Target, an oxidoreductase from Thermoproteaceae (possibly a single domain of it): MKIYEVKGPCPELGVTLARIAAELGEGEEALVVSKWRYVINDLKNSASLLGLEIVAVQEQGDRVQVVVKKSRQALHL

Starting antibody Fv: VH: QITLKESGPTLVKPTQTLTLTCTVSGFSLTENLVHWIRQPPGKALEWLGVILLDDFTAYNAAFMSRLTITKDNSKNQVVLTMNNMDPVDTATYYCARSKKLTTIIDYWGQGTLVTVSS VL: DIQMTQSPSSLSASVGDRVTITCKASQDIQKNLAWYQQKPGKAPKLLIYDADTLQTGVPDRFSGSGYGTDFTFTISSLQPEDIATYFCQQHARMPLTFGQGTKLEIK

Antibody residues carry H: for the heavy chain or L: for the light chain, and target residues carry no prefix. Numbering is sequential along each chain. All structures and shifts in binding described here were computed, not measured.

The site consisted of the target's N-terminus and nearby strands and loops. In the starting model, CDR-H3 and CDR-L3 hydrogen-bonded to the backbone at Met1, and CDR-H3 also did so at Ile3. The light chain faced the acidic pair Glu28 and Glu29, while CDR-H2 reached a surface that included Glu5, Val33, Arg63 and Gln65. Each variant was built on the best design so far, called the parent, and compared with it.

## Variant 1: H:L52W and H:T103W

Both positions became tryptophan. H:Leu52 in CDR-H2 had rested against Ile3, and H:Thr103 in CDR-H3 had packed against Met1 and hydrogen-bonded to its backbone.

In summary, the pair was a large predicted setback. The complex could not be modelled with confidence. An indole may be too bulky for the space beside Met1, but either change could have been responsible.

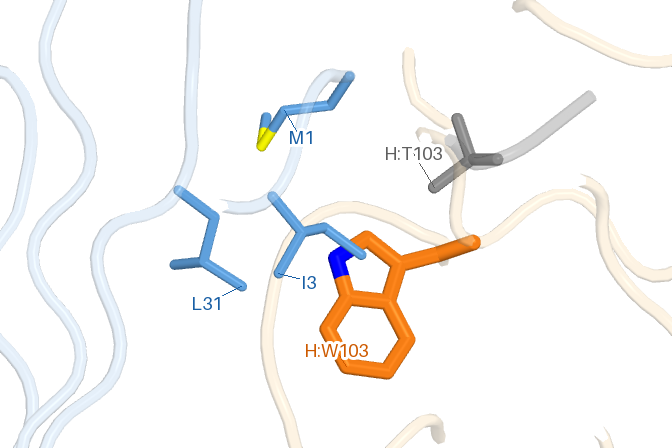
H:T103W near Met1, Ile3 and Leu31, with the old side chain in gray, the new one in orange and target residues in blue. Each close-up shows one of several predicted models, with close polar atoms joined by dashes; some don't hold up in repeat predictions, and the text doesn't count them.

## Variant 2: H:L53W

Tryptophan replaced H:Leu53, a CDR-H2 residue with no consistent target contact.

In this binder, H:L53W boosted predicted binding, and the variant became the parent. H:Trp53 lay against Ile3, Glu5 and Val33 and hydrogen-bonded to Glu5. The larger ring probably reached nonpolar surface that leucine could not, while offering its NH to the carboxylate. Nearby, H:Asp54 gained a salt bridge with Arg63, and H:Phe56 traded Val33, Ser34 and Lys35 for Gln60.

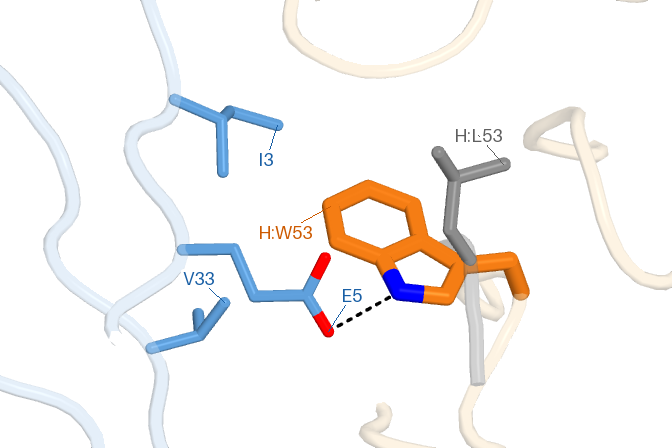
H:L53W with target residues Ile3, Glu5 and Val33.

## Variant 3: L:D52T and L:M94L

L:Asp52 in CDR-L2, which had no lasting target contact, became threonine. L:Met94 in CDR-L3, which had packed against Met1, became leucine.

The binder bearing both changes was predicted to underperform the parent. L:Thr52 still did not engage the target, and L:Leu94 only grazed Met1. Looser packing at the N-terminus was the more visible candidate for the loss.

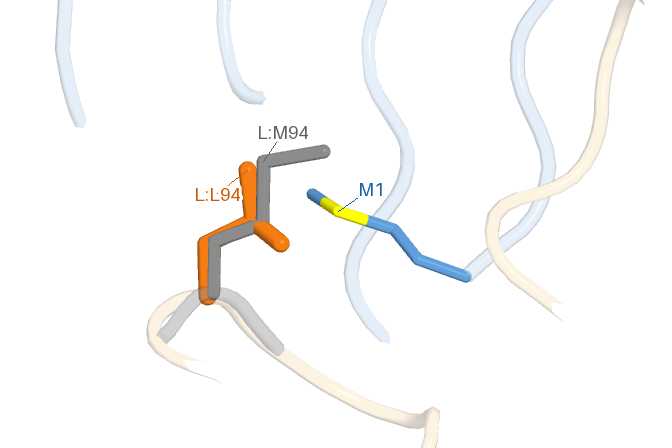
L:M94L beside target Met1.

## Variant 4: L:M94L

Leucine again replaced L:Met94, the neighbor of Met1, this time as the only change.

With this mutant, predicted target binding was diminished. Contact with Met1 again became marginal, although H:Phe56 picked up Arg63. The shorter, branched leucine apparently lacked methionine's reach, and L:D52T was not needed to produce a loss.

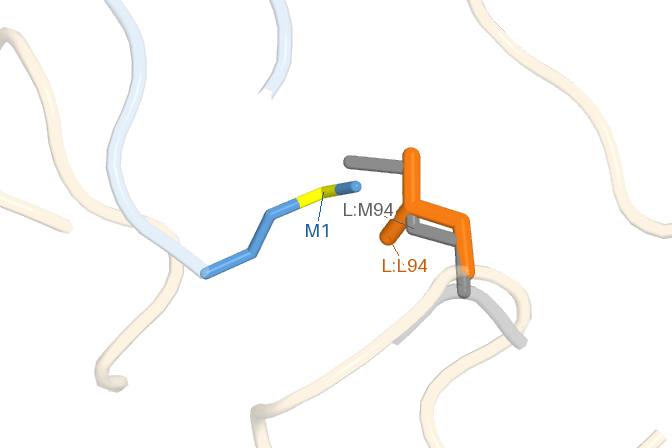
The L:M94L change and target Met1.

## Variant 5: L:N32Q and L:A92W

L:Asn32 in CDR-L1, a hydrogen-bond partner of Glu28, was lengthened to glutamine. L:Ala92 in CDR-L3, which had brushed Met1 and Glu29, became tryptophan.

The prediction for this pair amounted to a large setback. L:Gln32 bonded to both Glu28 and the Met1 backbone, and L:Trp92 lay against Gly27 and Glu28, while L:Gln30 lost its packing on Glu28. These contacts did not explain so large a drop.

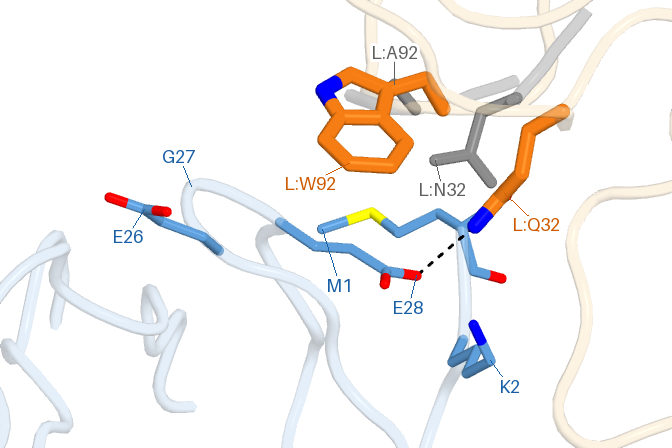
L:A92W and L:N32Q with Met1, Lys2, Glu26, Gly27 and Glu28.

## Variant 6: L:M94Q

Glutamine, polar but similar in length, replaced L:Met94 at its contact with Met1.

In this binder, L:M94Q reduced predicted binding. L:Gln94 scarcely met Met1, though H:Phe56 gained contact with Gln58 and Arg63. Since leucine and glutamine both fell short, the position seemed to prefer methionine's combination of reach and nonpolar character.

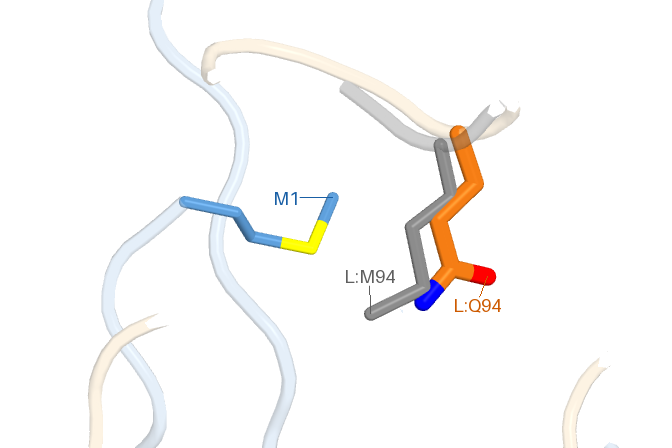
L:M94Q beside target Met1.

## Variant 7: L:N32Y and L:H91T

Tyrosine replaced L:Asn32, which had hydrogen-bonded to Glu28. Threonine replaced L:His91 in CDR-L3, whose backbone had paired with that of Met1.

The binder bearing them underperformed the parent by a wide predicted margin. Both interactions survived, and L:Tyr32 added packing against Glu28, so the contacts offered no clear cause. The original side chains may have helped shape the light-chain loops around the N-terminus.

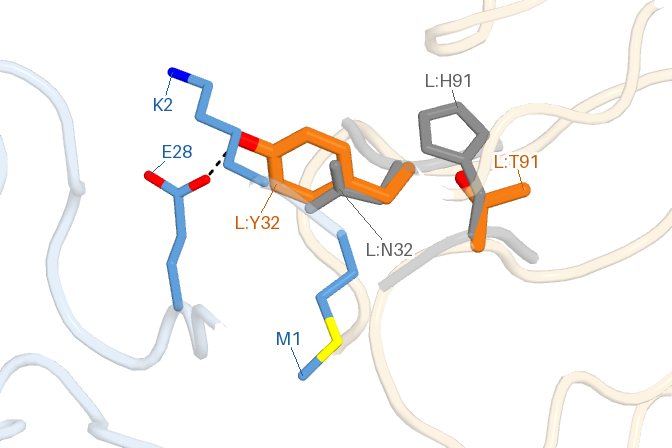
L:N32Y and L:H91T with Met1, Lys2 and Glu28.

## Variant 8: L:H91R

L:His91, bonded to Met1 through the main chain, was changed on its own to arginine.

For this mutant, computed binding was greatly diminished. No reliable arrangement of the complex emerged. A long cationic side chain might crowd the space around Met1. Together with variant 7, this suggested that histidine's particular shape mattered even though its hydrogen bond came from the backbone.

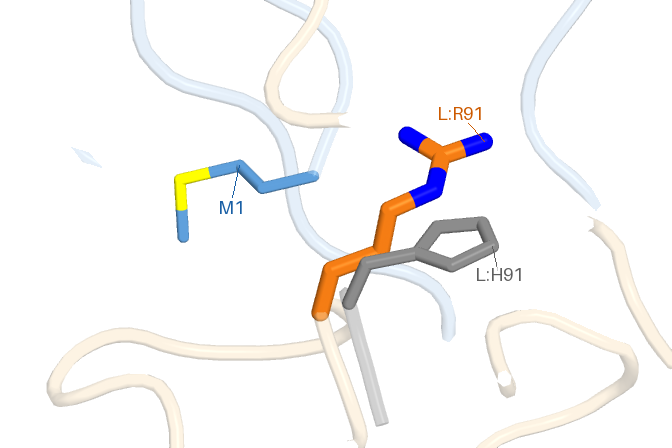
L:H91R beside target Met1.

## Variant 9: H:D54W and H:L101V

H:Asp54 became tryptophan; it had held Arg63 through a salt bridge, packing and a backbone hydrogen bond, while lying near the like-charged Glu5. H:Leu101 in CDR-H3, which had packed against Ile3 and paired with its backbone, became valine.

The predicted result, in summary, was a setback. H:Trp54 spread over Glu5, Val33, Ser34 and Arg63 but gave up the polar links to Arg63. H:Val101 kept only the backbone bond. Elsewhere, H:Leu33 reached Ile3 and L:Met94 lost Met1. The added ring surface may not have repaid the lost polar contacts, though neither change was tested alone.

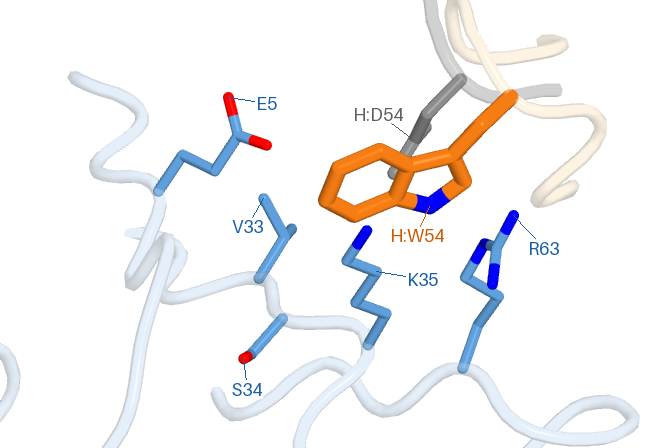
H:D54W with Glu5, Val33, Ser34, Lys35 and Arg63.

## Variant 10: H:L101W

Tryptophan replaced H:Leu101, which had both packed against Ile3 and bonded to its backbone.

In this binder, H:L101W did not appreciably alter predicted binding, and the parent was kept. The backbone bond persisted and the ring lay against Tyr4 and Glu5, while H:Trp53 lost its packing on Glu5 and H:Lys100 no longer sat near Lys7. Gains and losses may have cancelled.

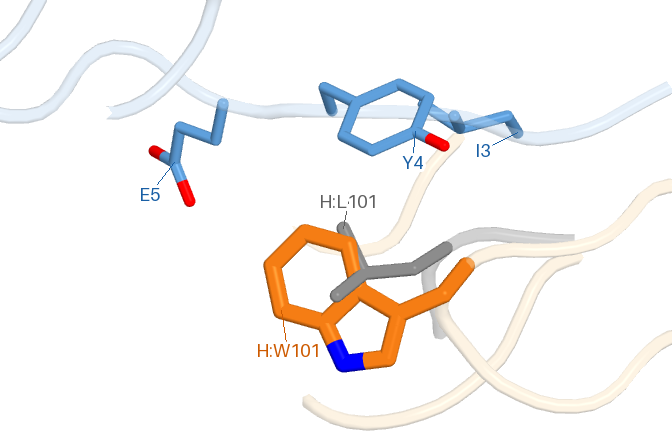
H:L101W with Ile3, Tyr4 and Glu5.

## Variant 11: H:L101D and L:Q30H

H:Leu101, the partner of Ile3, became aspartate. L:Gln30 in CDR-L1, which had leaned on Glu28, became histidine.

The binder bearing this pair was predicted to perform like the parent and was not carried forward. H:Asp101 retained the backbone bond without the packing. L:His30 touched Gly27 and Glu28 and bonded to the Glu26 backbone, while L:Met94 lost Met1. H:101 appeared to work mainly through its backbone, although the histidine could have masked a cost.

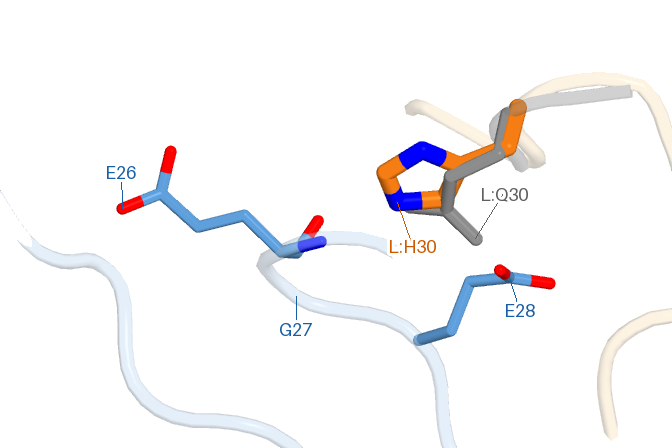
L:Q30H with Glu26, Gly27 and Glu28.

## Variant 12: H:A58N and L:M94L

H:Ala58 in CDR-H2, which had no stable target contact, became asparagine. L:Met94, packed against Met1, again became leucine.

In this mutant, predicted target binding was enhanced, and both changes passed into the new parent. H:Asn58 hydrogen-bonded to Gln65, and H:Phe56 gained contact with Gln58, Glu59 and Arg63. L:Leu94 still only grazed Met1. Because L:M94L alone had been unfavorable in the same parent, the credit went to H:A58N, whose amide probably helped seat CDR-H2 against the strands.

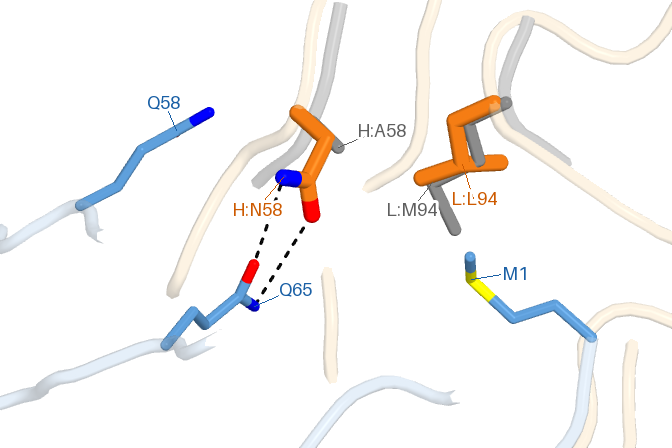
L:M94L and H:A58N with Met1, Gln58 and Gln65.

## Variant 13: H:T103F and L:A92T

Phenylalanine replaced H:Thr103, which had packed against Met1 and bonded to its backbone. Threonine replaced L:Ala92, in light contact with Met1 and Glu29.

Taken together, the changes were a large predicted setback. The model gave no dependable placement on the target. As in variant 1, an aromatic ring had displaced the small hydroxyl-bearing residue beside Met1, and as in variant 5, L:Ala92 had been enlarged. Crowding at either position was plausible.

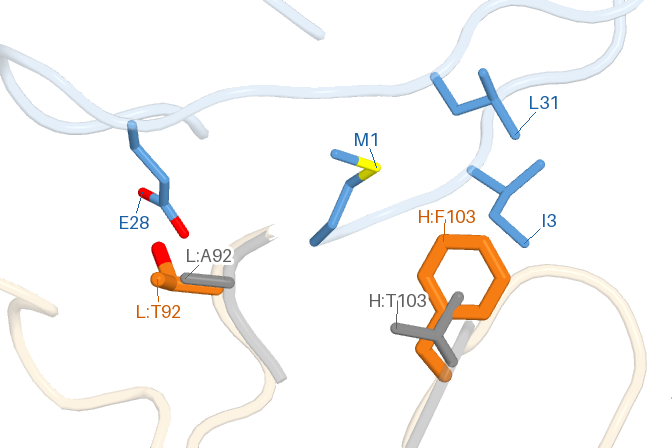
H:T103F and L:A92T with Met1, Ile3, Glu28 and Leu31.

## Variant 14: H:F56Q and H:L101N

H:Phe56, which had lain across Gln58 to Gln60 and Arg63 to Gln65, became glutamine. H:Leu101, still packed against and backbone-bonded to Ile3, became asparagine.

In this binder, the pair boosted modelled binding, and the variant became the parent. H:Gln56 packed along Arg63, Val64 and Gln65, hydrogen-bonding to Gln65 and the Val64 backbone. H:Asn101 kept just the backbone bond to Ile3. H:Leu52 gained Val33 and Gln65, and H:Thr57 added a backbone hydrogen bond to Gln58. An amide probably suited this polar strand better than a phenyl ring, but the two changes were not separated.

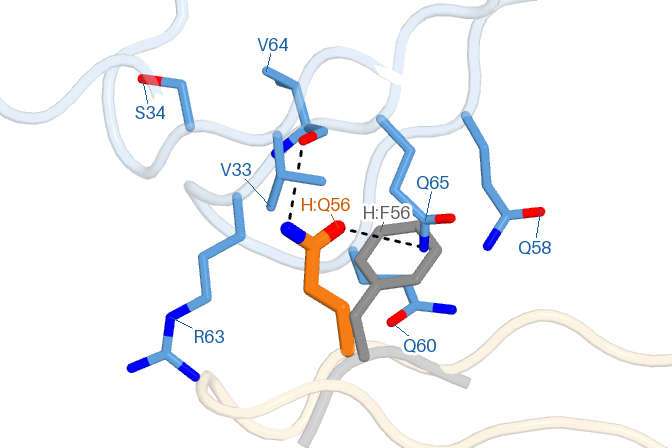
H:F56Q with Val33, Ser34, Gln58, Gln60, Arg63, Val64 and Gln65.

## Variant 15: H:N58L and H:T102K

H:Asn58, hydrogen-bonded to Gln65, became leucine. H:Thr102 in CDR-H3, which had skimmed Met1 and Ile3, became lysine.

This mutant's expected target binding was diminished. H:Leu58 packed against Leu31 and Gln65 without the hydrogen bond, and H:Lys102 lay against Lys2. H:Leu52 lost Val33 and Gln65, and H:Gln56 lost its bond to Val64. Removing the amide may have loosened CDR-H2, and bringing two lysines together may also have carried a cost.

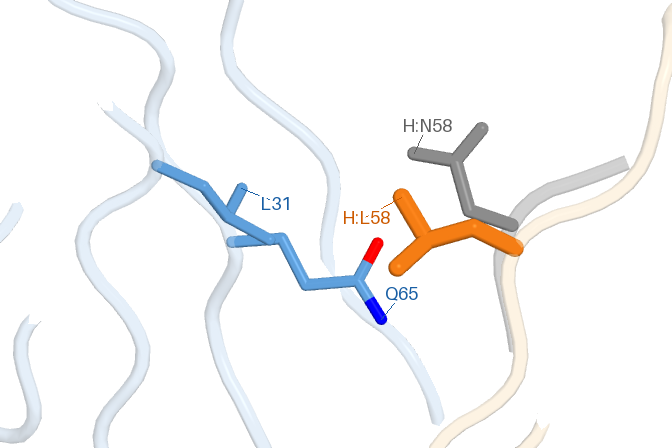
H:N58L with Leu31 and Gln65.

## Variant 16: H:D54E and H:T57K

H:Asp54, which had packing and a backbone hydrogen bond with Arg63, became glutamate. H:Thr57, which had hydrogen-bonded with Gln58, Gln60 and Gln65, became lysine.

The binder bearing both was predicted to underperform the parent. H:Glu54 kept the backbone bond and formed a salt bridge with Lys35, but sat near Glu5. H:Lys57 retained only the link to Gln65, and H:Leu52 and H:Gln56 lost packing on that strand. The salt bridge apparently could not offset the thinner hydrogen-bond network and the nearby like charge.

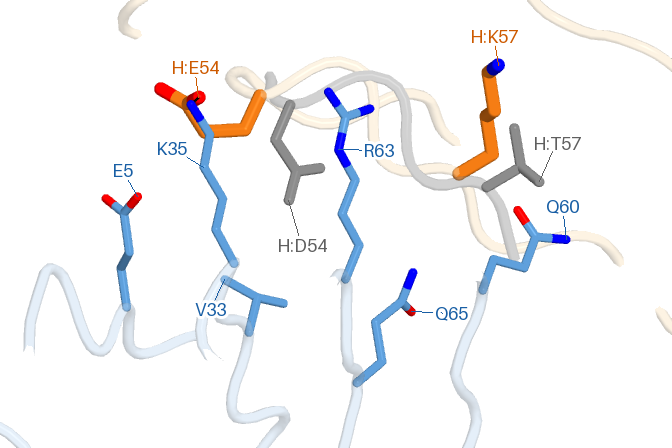
H:T57K and H:D54E with Glu5, Val33, Lys35, Gln60, Arg63 and Gln65.

## Final design

Variant 14 was the overall best, carrying H:L53W, H:F56Q, H:A58N, H:L101N and L:M94L. Its predicted binding was far better than that of the start, and its interface was modelled with confidence.

Final sequence: VH: QITLKESGPTLVKPTQTLTLTCTVSGFSLTENLVHWIRQPPGKALEWLGVILWDDQTNYNAAFMSRLTITKDNSKNQVVLTMNNMDPVDTATYYCARSKKNTTIIDYWGQGTLVTVSS VL: DIQMTQSPSSLSASVGDRVTITCKASQDIQKNLAWYQQKPGKAPKLLIYDADTLQTGVPDRFSGSGYGTDFTFTISSLQPEDIATYFCQQHARLPLTFGQGTKLEIK

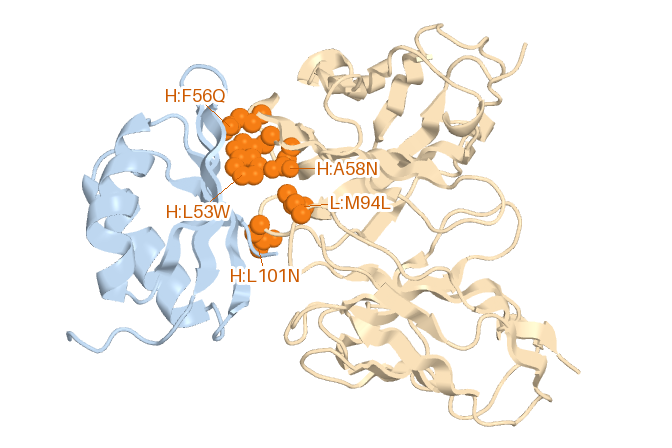
The whole final complex, with the target in pale blue, the binder in pale orange and side chains that differ from the start as orange spheres.

## What this target wants

At the N-terminus, the predictions favored backbone pairing from H:Thr103 and L:His91 to Met1, and from H:101 to Ile3. The Ile3 bond survived every side chain tried at H:101. By contrast, every variant that altered H:Thr103, L:His91, L:Ala92 or L:Asn32 fared far worse, although only L:H91R was tested singly. Added bulk at those positions was the clearest thing to avoid. At L:94, methionine was preferred to leucine or glutamine, even though leucine was carried along into the final design.

The acidic patch was met by L:Gln30 and the amide of L:Asn32 at Glu28, and by a salt bridge from L:Arg93, which was never varied, to Glu29.

In CDR-H2, the predictions favored tryptophan at H:53, covering Ile3 and Val33 and bonding to Glu5. Along the glutamine-rich strands they favored neutral hydrogen-bonding residues: asparagine at H:58 and, on the evidence of paired changes, glutamine at H:56 and threonine at H:57, with aspartate kept at H:54 beside Arg63. Variants that traded these polar links for more packing or a new salt bridge were predicted to bind less well.